Student: The target is a Bro-N domain-containing protein from Helicobacter: MQLQVFNHKDLGQVRVIGDNENPLFCLRDICEVLEIGNVSDVKNAINREFEGGVDLIYPIQDSLGRTQQATFITEPQLYFVLMRSDKPKAKPFRQWVVNEVLPSC

The starting nanobody is: QVQLQESGGGLVQAGGSLRLSCAASGSTASLIVFGWYRQAPGKQREFVAISVRHQTLVAGSVKGRFTISRDNAKNTVYLQMNSLEPEDTAVYYCNVMTVWDKYWGQGTQVTVSA

Folding the sequences together gives this model.
Amino acid sequence: MQLQVFNHKDLGQVRVIGDNENPLFCLRDICEVLEIGNVSDVKNAINREFEGGVDLIYPIQDSLGRTQQATFITEPQLYFVLMRSDKPKAKPFRQWVVNEVLPSC
Amino acid sequence: QVQLQESGGGLVQAGGSLRLSCAASGSTASLIVFGWYRQAPGKQREFVAISVRHQTLVAGSVKGRFTISRDNAKNTVYLQMNSLEPEDTAVYYCNVMTVWDKYWGQGTQVTVSA
Repeated sequence: MQLQVFNHKDLGQVRVIGDNENPLFCLRDICEVLEIGNVSDVKNAINREFEGGVDLIYPIQDSLGRTQQATFITEPQLYFVLMRSDKPKAKPFRQWVVNEVLPSC
Repeated sequence: QVQLQESGGGLVQAGGSLRLSCAASGSTASLIVFGWYRQAPGKQREFVAISVRHQTLVAGSVKGRFTISRDNAKNTVYLQMNSLEPEDTAVYYCNVMTVWDKYWGQGTQVTVSA
């Protein structure tokens, strides 16, 4: 899978692997954009609602070049999070994902 | 602006099936997600299923019994509900998300009798 990094001046960074048909989004990056402090709460919400839950873990490099293990979520799981969110950045984030991120994968 | 019309609810005996439909009209070019939620009396609304392009996500409590599908030409989403139980009794709401807004339908009652 090819890692792609998308940067937005106001929203920050989102790391994506896979392709347009089957994109996977770094969960920590999504939580950073939405200003959700507890990544585990979001992961638990997904796991609580769905059998199988969230278990896609891939090595990526952080901004300092260190290798980190990161949880990735699918597009349906991303929109599950966004549909439930009243965070101010949820709307501009989904606009960015649909109009710029996904077309570039 | 999107308008939603649910249909297909009703009374059914336990073990039976129903198929719900939700047709979206208006400014539908920017639809991303169709979803179904439900709310039993005195309870909080709960997630049932969503359809995102060619992928779906279904709540664990109904997995294997409920299936979501969509017809993009008609801007319509369906919820096939099989092996219904009295605990499935609720108002079922269609929900859509566009790049701009989220919209809710008026709901359709599903009642499952023992």

Numbering sequentially along each chain, how does it sit?

Tutor: Every structure and binding effect here is a computed prediction rather than a measurement. The binder's CDR2 lies across target Phe50, Pro76 and Phe80, reaching Asn20 and Glu75. CDR1 rests on target Tyr79, while CDR3 covers Met83 and follows the helix bearing Lys91, Arg94 and Gln95.

Student: What do I32W and L57Y do together?

Tutor: Binder Ile32 touches target Tyr79 and Val98; Leu57 touches Phe50, Pro76 and Gln77. The prediction is level with the start, which remains the running best. Trp32 hydrogen-bonds to target Glu75 and Tyr57 to the Glu51 backbone, but a backbone bond to Glu49 and some packing disappear, perhaps cancelling the gains.

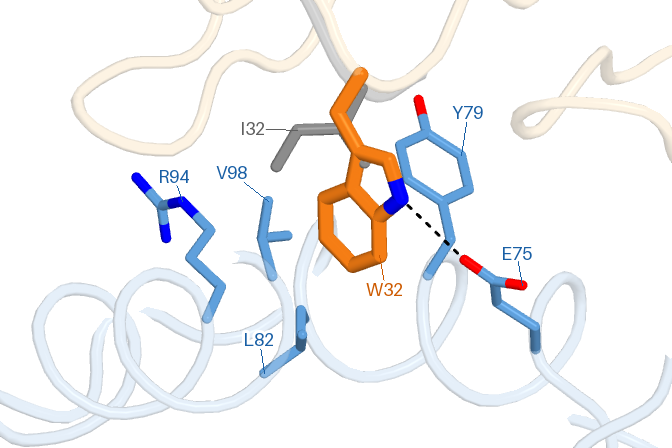
I32W near target Glu75, Tyr79 and Val98, with the old side chain gray, the new one orange and target residues blue. Dashes in these pictures mark polar contacts in a single prediction; only those that persist from model to model count as bonds in the text.

Student: And T56V with L57V?

Tutor: Binder Thr56 grazes target Pro76, beside Leu57's patch. Predicted binding is essentially unchanged. Val56 makes no lasting contact, while Val57 still reaches target Phe50 and Pro76, suggesting a smaller hydrophobic group suffices there.

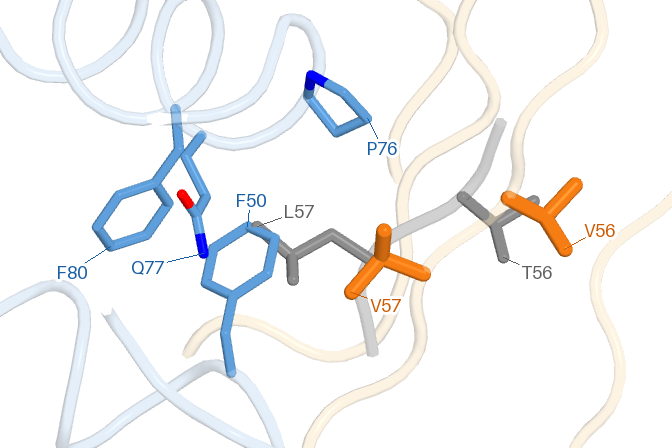
L57V and T56V beside target Phe50, Pro76 and Gln77.

Student: What about R53G and M97I?

Tutor: Binder Arg53 hydrogen-bonds to target Asn20 and forms a salt bridge with Glu75. Met97 nestles among Tyr79, Leu82, Met83 and Arg94. This design is expected to be a much weaker binder, and it cannot be placed reliably. Glycine removes the charged side chain and branched isoleucine may fit poorly where flexible methionine lay; either could be responsible.

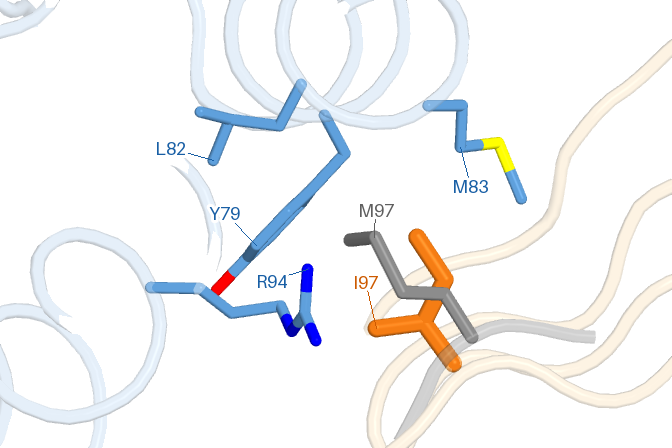
M97I among target Tyr79, Leu82, Met83 and Arg94.

Student: How do H54N and W100E fare?

Tutor: Binder His54 contacts target Glu21. Trp100 lies against Gln95 and bonds through its backbone to Lys91 and Arg94. The prediction barely moves. Asn54 hydrogen-bonds to target Glu21, and Glu100 keeps the backbone bonds while adding a salt bridge to Lys91. The large ring seems dispensable.

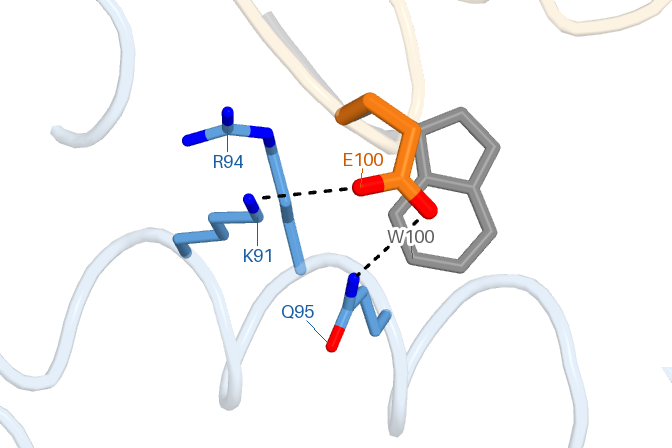
W100E beside target Lys91, Arg94 and Gln95.

Student: Suppose we take N95F and D101F?

Tutor: Binder Asn95 rests on target Met83, and Asp101 skims Lys91 and Arg94. The pair comes out behind in the prediction. Phe95 still meets target Met83, but binder Val33 loses that contact and Met97 loses Leu82. The ring may crowd its neighbours, or removing an acid near basic residues may hurt.

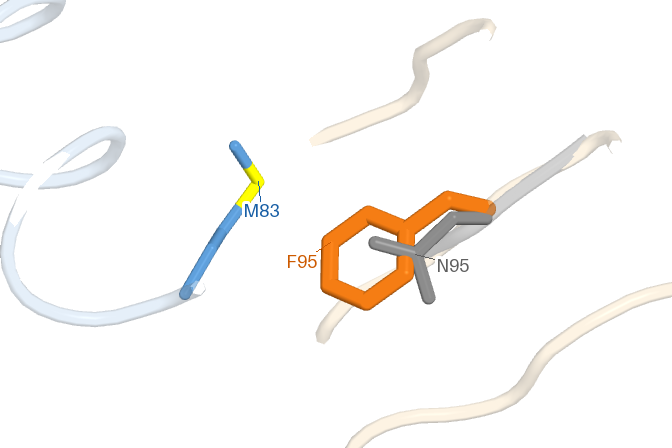
N95F next to target Met83.

Student: And V99Y with D101A?

Tutor: Binder Val99 touches target Val98 and makes a backbone bond to Gln95; Asp101 is only lightly engaged. A weaker binder is expected. Tyr99 keeps target Val98 and shifts its backbone bond to Arg94, which Ala101 hardly reaches. These contacts explain little, though the aspartate's charge is again missing.

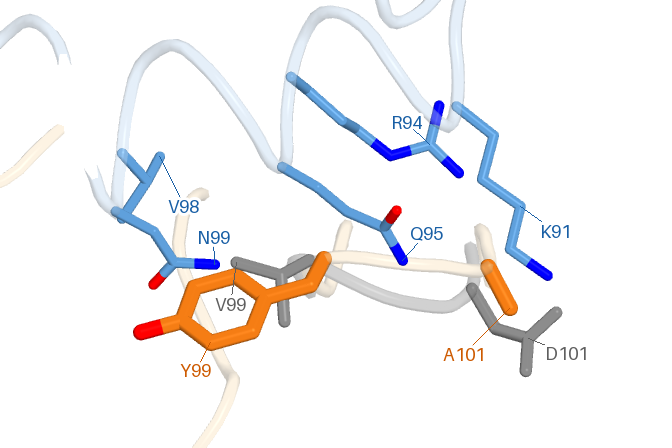
V99Y and D101A along target Lys91, Arg94, Gln95 and Val98.

Student: What happens with L57M and A59V?

Tutor: Binder Leu57 covers target Phe50, Pro76 and Gln77, while Ala59 brushes Glu49 and Phe50. The design ties with the running best in the prediction. Met57 retains target Phe50 and Pro76, and Val59 leans on Glu49. Apparently this patch accepts several hydrophobic shapes.

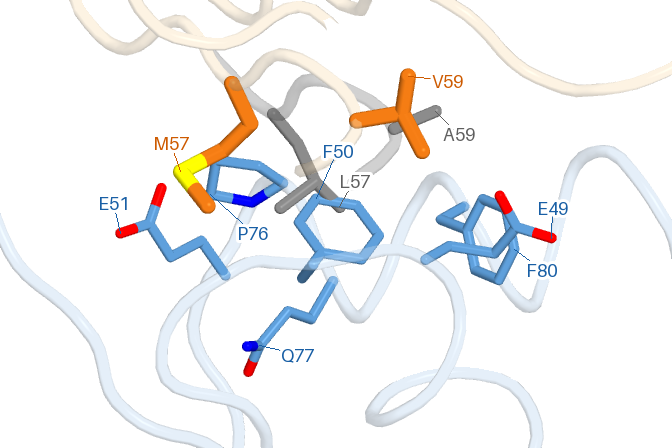
L57M and A59V near target Glu49, Phe50 and Pro76.

Student: How about L57F with T98V?

Tutor: Besides Leu57's packing, this involves binder Thr98, whose backbone bonds to target Arg94. The design falls far behind in the prediction, with no trustworthy bound arrangement. Since tyrosine is tolerated at 57, suspicion leans toward losing threonine's hydroxyl, though neither mutation is tested alone.

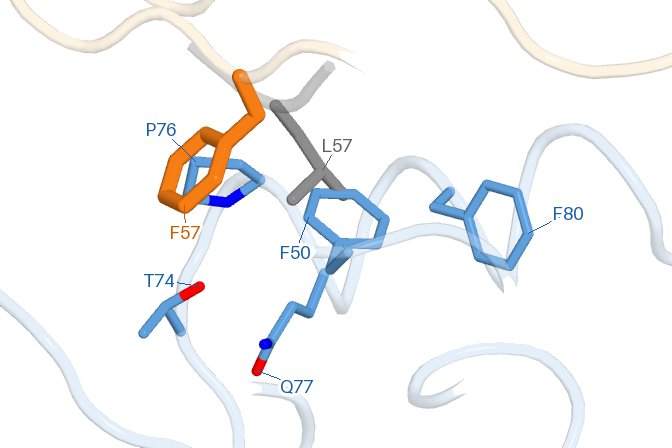
L57F beside target Phe50, Pro76 and Phe80.

Student: And T98Y with D101F?

Tutor: Binder Thr98 and Asp101 both sit near target Arg94, with Asp101 also skirting Lys91. This is expected to be a far weaker binder, and its placement is too uncertain to read contacts. Replacing small polar residues with rings might distort CDR3.

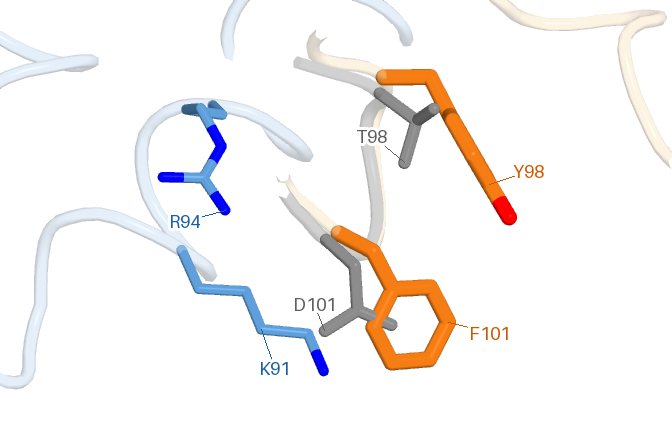
D101F and T98Y near target Lys91 and Arg94.

Student: What do I50V and T56I give?

Tutor: Binder Ile50 presses against target Pro76 and Phe80; Thr56 hardly meets Pro76. They come out behind in the prediction. Neither new residue holds a steady contact, and binder Met97 loses target Leu82. Valine is plausibly too short to reach the hydrophobic surface.

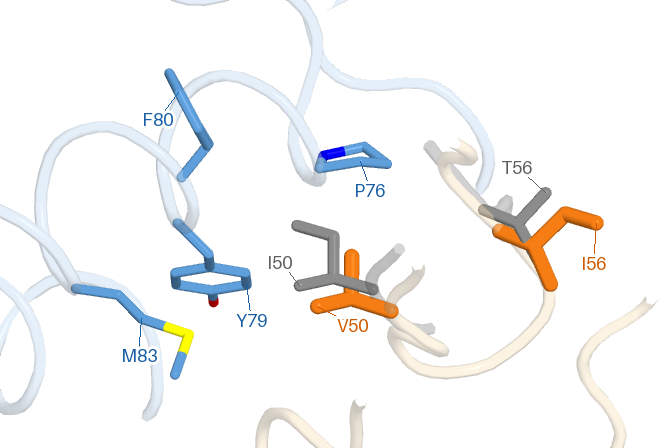
I50V and T56I near target Pro76, Tyr79 and Phe80.

Student: What about Q55W and A59I?

Tutor: Binder Gln55 lies on target Pro76, with Ala59 at the fringe of Glu49 and Phe50. The design is expected to be a weaker binder. Trp55 keeps target Pro76 and Ile59 only grazes Glu49, while binder Leu57 loses Pro76 and Gln77, and Ile50 loses Phe80. The added bulk may unseat CDR2.

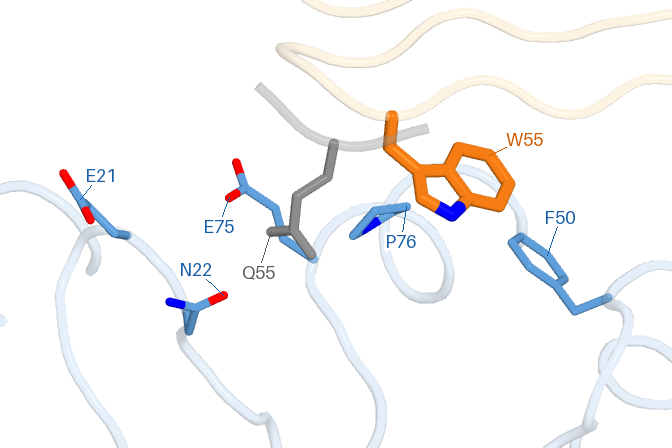
Q55W near target Glu21, Glu75 and Pro76.

Student: And V52H with V99I?

Tutor: Binder Val52 fits against target Glu75, Pro76 and Tyr79, while Val99 meets Gln95 and Val98. The prediction puts this well behind, with no dependable docked structure. A larger, polar histidine may not fit valine's niche, although the isoleucine could contribute.

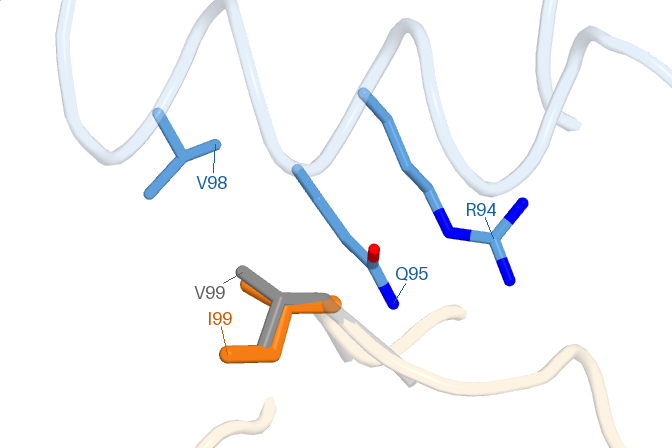
V99I beside target Arg94, Gln95 and Val98.

Student: What if V99I comes with T98M?

Tutor: Binder Thr98 and Val99 bond through their backbones to target Arg94 and Gln95, respectively. Expect a weaker binder. Both replacements bond to Arg94, and Ile99 touches Gln95 and Val98, but binder Trp100 loses its bond to Arg94 and Lys102 its bond to Ser85. The loop may be shifting, consistent with threonine supporting its shape.

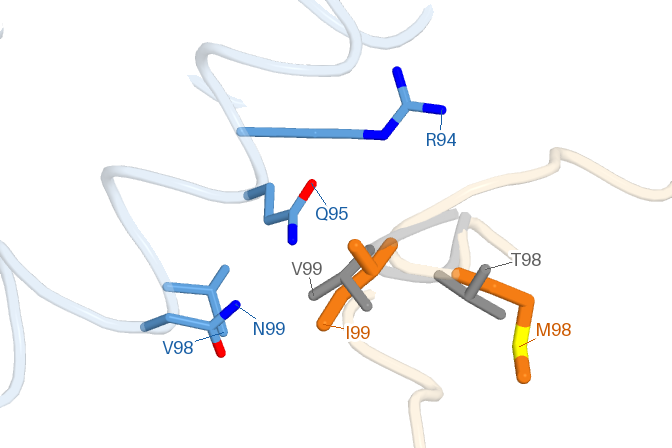
V99I and T98M along target Arg94, Gln95 and Val98.

Student: How do V99L and W100D compare?

Tutor: Binder Val99 touches target Val98, Trp100 covers Gln95, and both make backbone bonds to that helix. The pair comes out ahead in the prediction and becomes the running best. Leu99 contacts target Gln95 and Val98, with backbone bonds to Arg94 and Gln95. Asp100 hydrogen-bonds to Gln95 and keeps its backbone bond to Lys91. Leucine, branching farther from the backbone than valine or isoleucine, may settle more easily, but the credit cannot be divided.

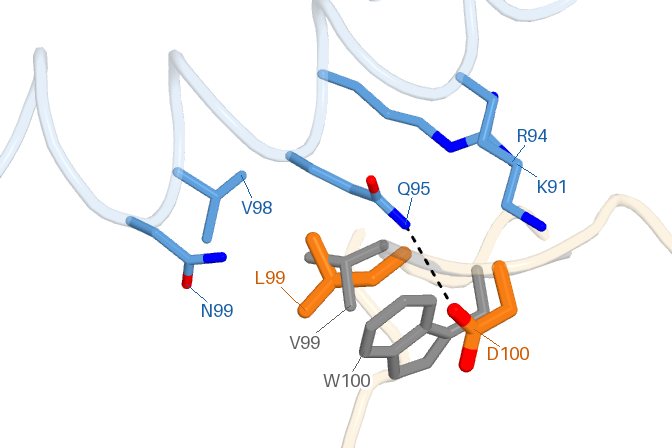
V99L and W100D along target Lys91, Arg94, Gln95 and Val98.

Student: On that design, what do I50L and R53N do?

Tutor: Binder Ile50 contacts target Pro76 and Phe80, and Arg53 engages Asn20 and Glu75. This trails the running best in the prediction. Leu50 keeps both partners, but Asn53 offers only a hydrogen bond to Glu75, and binder Val52 loses that glutamate. Giving up arginine's reach and charge is the likelier cause.

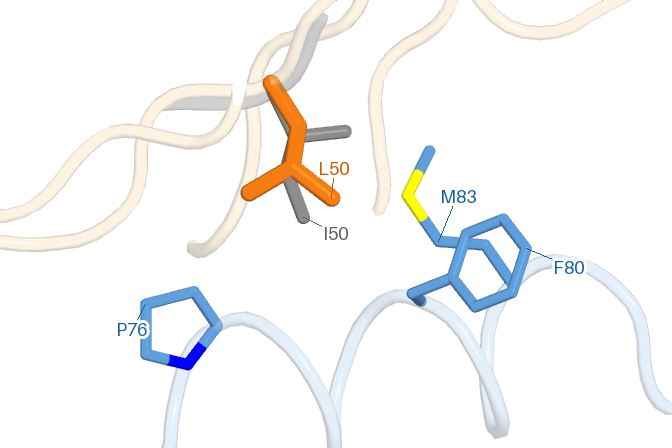
I50L near target Pro76, Phe80 and Met83.

Student: And L57P with N95A?

Tutor: Binder Leu57 sits on target Phe50, Pro76 and Gln77, and Asn95 on Met83. This is expected to be a stronger binder, so both mutations carry forward. Pro57 retains target Phe50 and Pro76, while Ala95 scarcely touches Met83. Binder Phe47 gains a backbone bond to target Glu49, though binder Glu46 comes near that like charge. Proline's rigidity or alanine's small size may let the surfaces resettle.

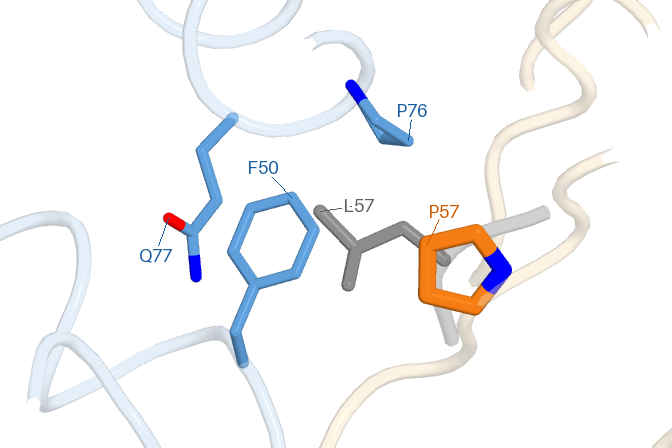
L57P beside target Phe50, Pro76 and Gln77.

Student: What about I50F and D100R?

Tutor: In the running best, binder Ile50 now touches target Phe50 and Tyr79, and Asp100 bonds to Arg94 and Gln95. The design comes out ahead in the prediction and takes over. The binder's new Phe50 meets target Phe50 and Phe80, plausibly completing an aromatic cluster. Arg100 makes backbone bonds to target Lys91 and Arg94. Binder Trp104 reaches Met83, and the Glu46–Glu49 approach disappears. Either mutation may contribute.

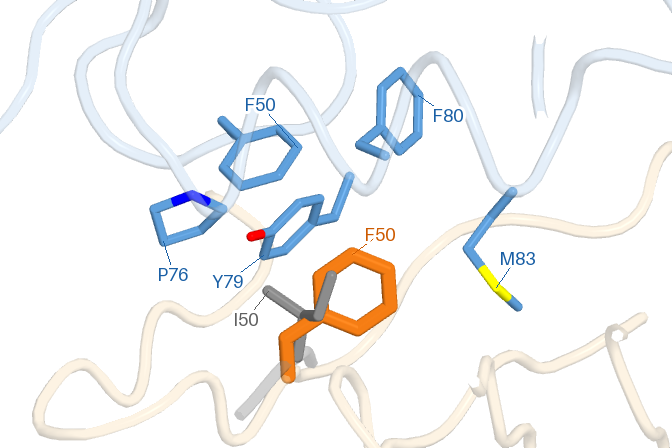
I50F among target Phe50, Tyr79, Phe80 and Met83.

Student: Which design is best overall?

Tutor: That last one, with I50F, L57P, N95A, V99L and W100R relative to the start. It is expected to be a much stronger binder, and its modelled interface is confident. Its sequence is: QVQLQESGGGLVQAGGSLRLSCAASGSTASLIVFGWYRQAPGKQREFVAFSVRHQTPVAGSVKGRFTISRDNAKNTVYLQMNSLEPEDTAVYYCAVMTLRDKYWGQGTQVTVSA

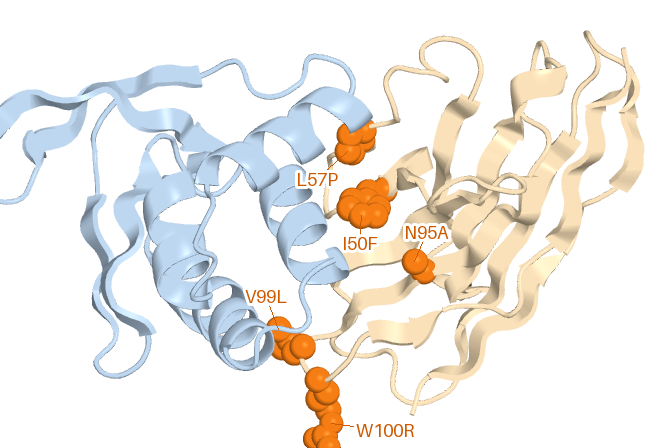
The whole final complex, with the target pale blue, the binder pale orange and side chains that differ from the start as orange spheres.

Student: So what does this target want from a binder?

Tutor: The predictions favor hydrophobic cover for target Phe50, Pro76, Tyr79 and Phe80: aromatics at binder 47 and 50, compact Val52 and Pro57, and Ile32 and Val33 on Tyr79. They favor Arg53 reaching target Asn20 and Glu75, and flexible Met97 against Leu82 and Met83, with a small residue at 95.

Along the target's Lys91–Val98 helix, they favor backbone hydrogen bonds from binder Thr98, Leu99 and position 100. Both aspartate and arginine appear at 100 in improved designs, so its backbone probably matters more than its charge.

They disfavor designs that shorten binder 50 or 53, add bulk at 52, 55 or 95, or replace Thr98 or Asp101. Because all mutations come in pairs, each single-position preference remains an inference.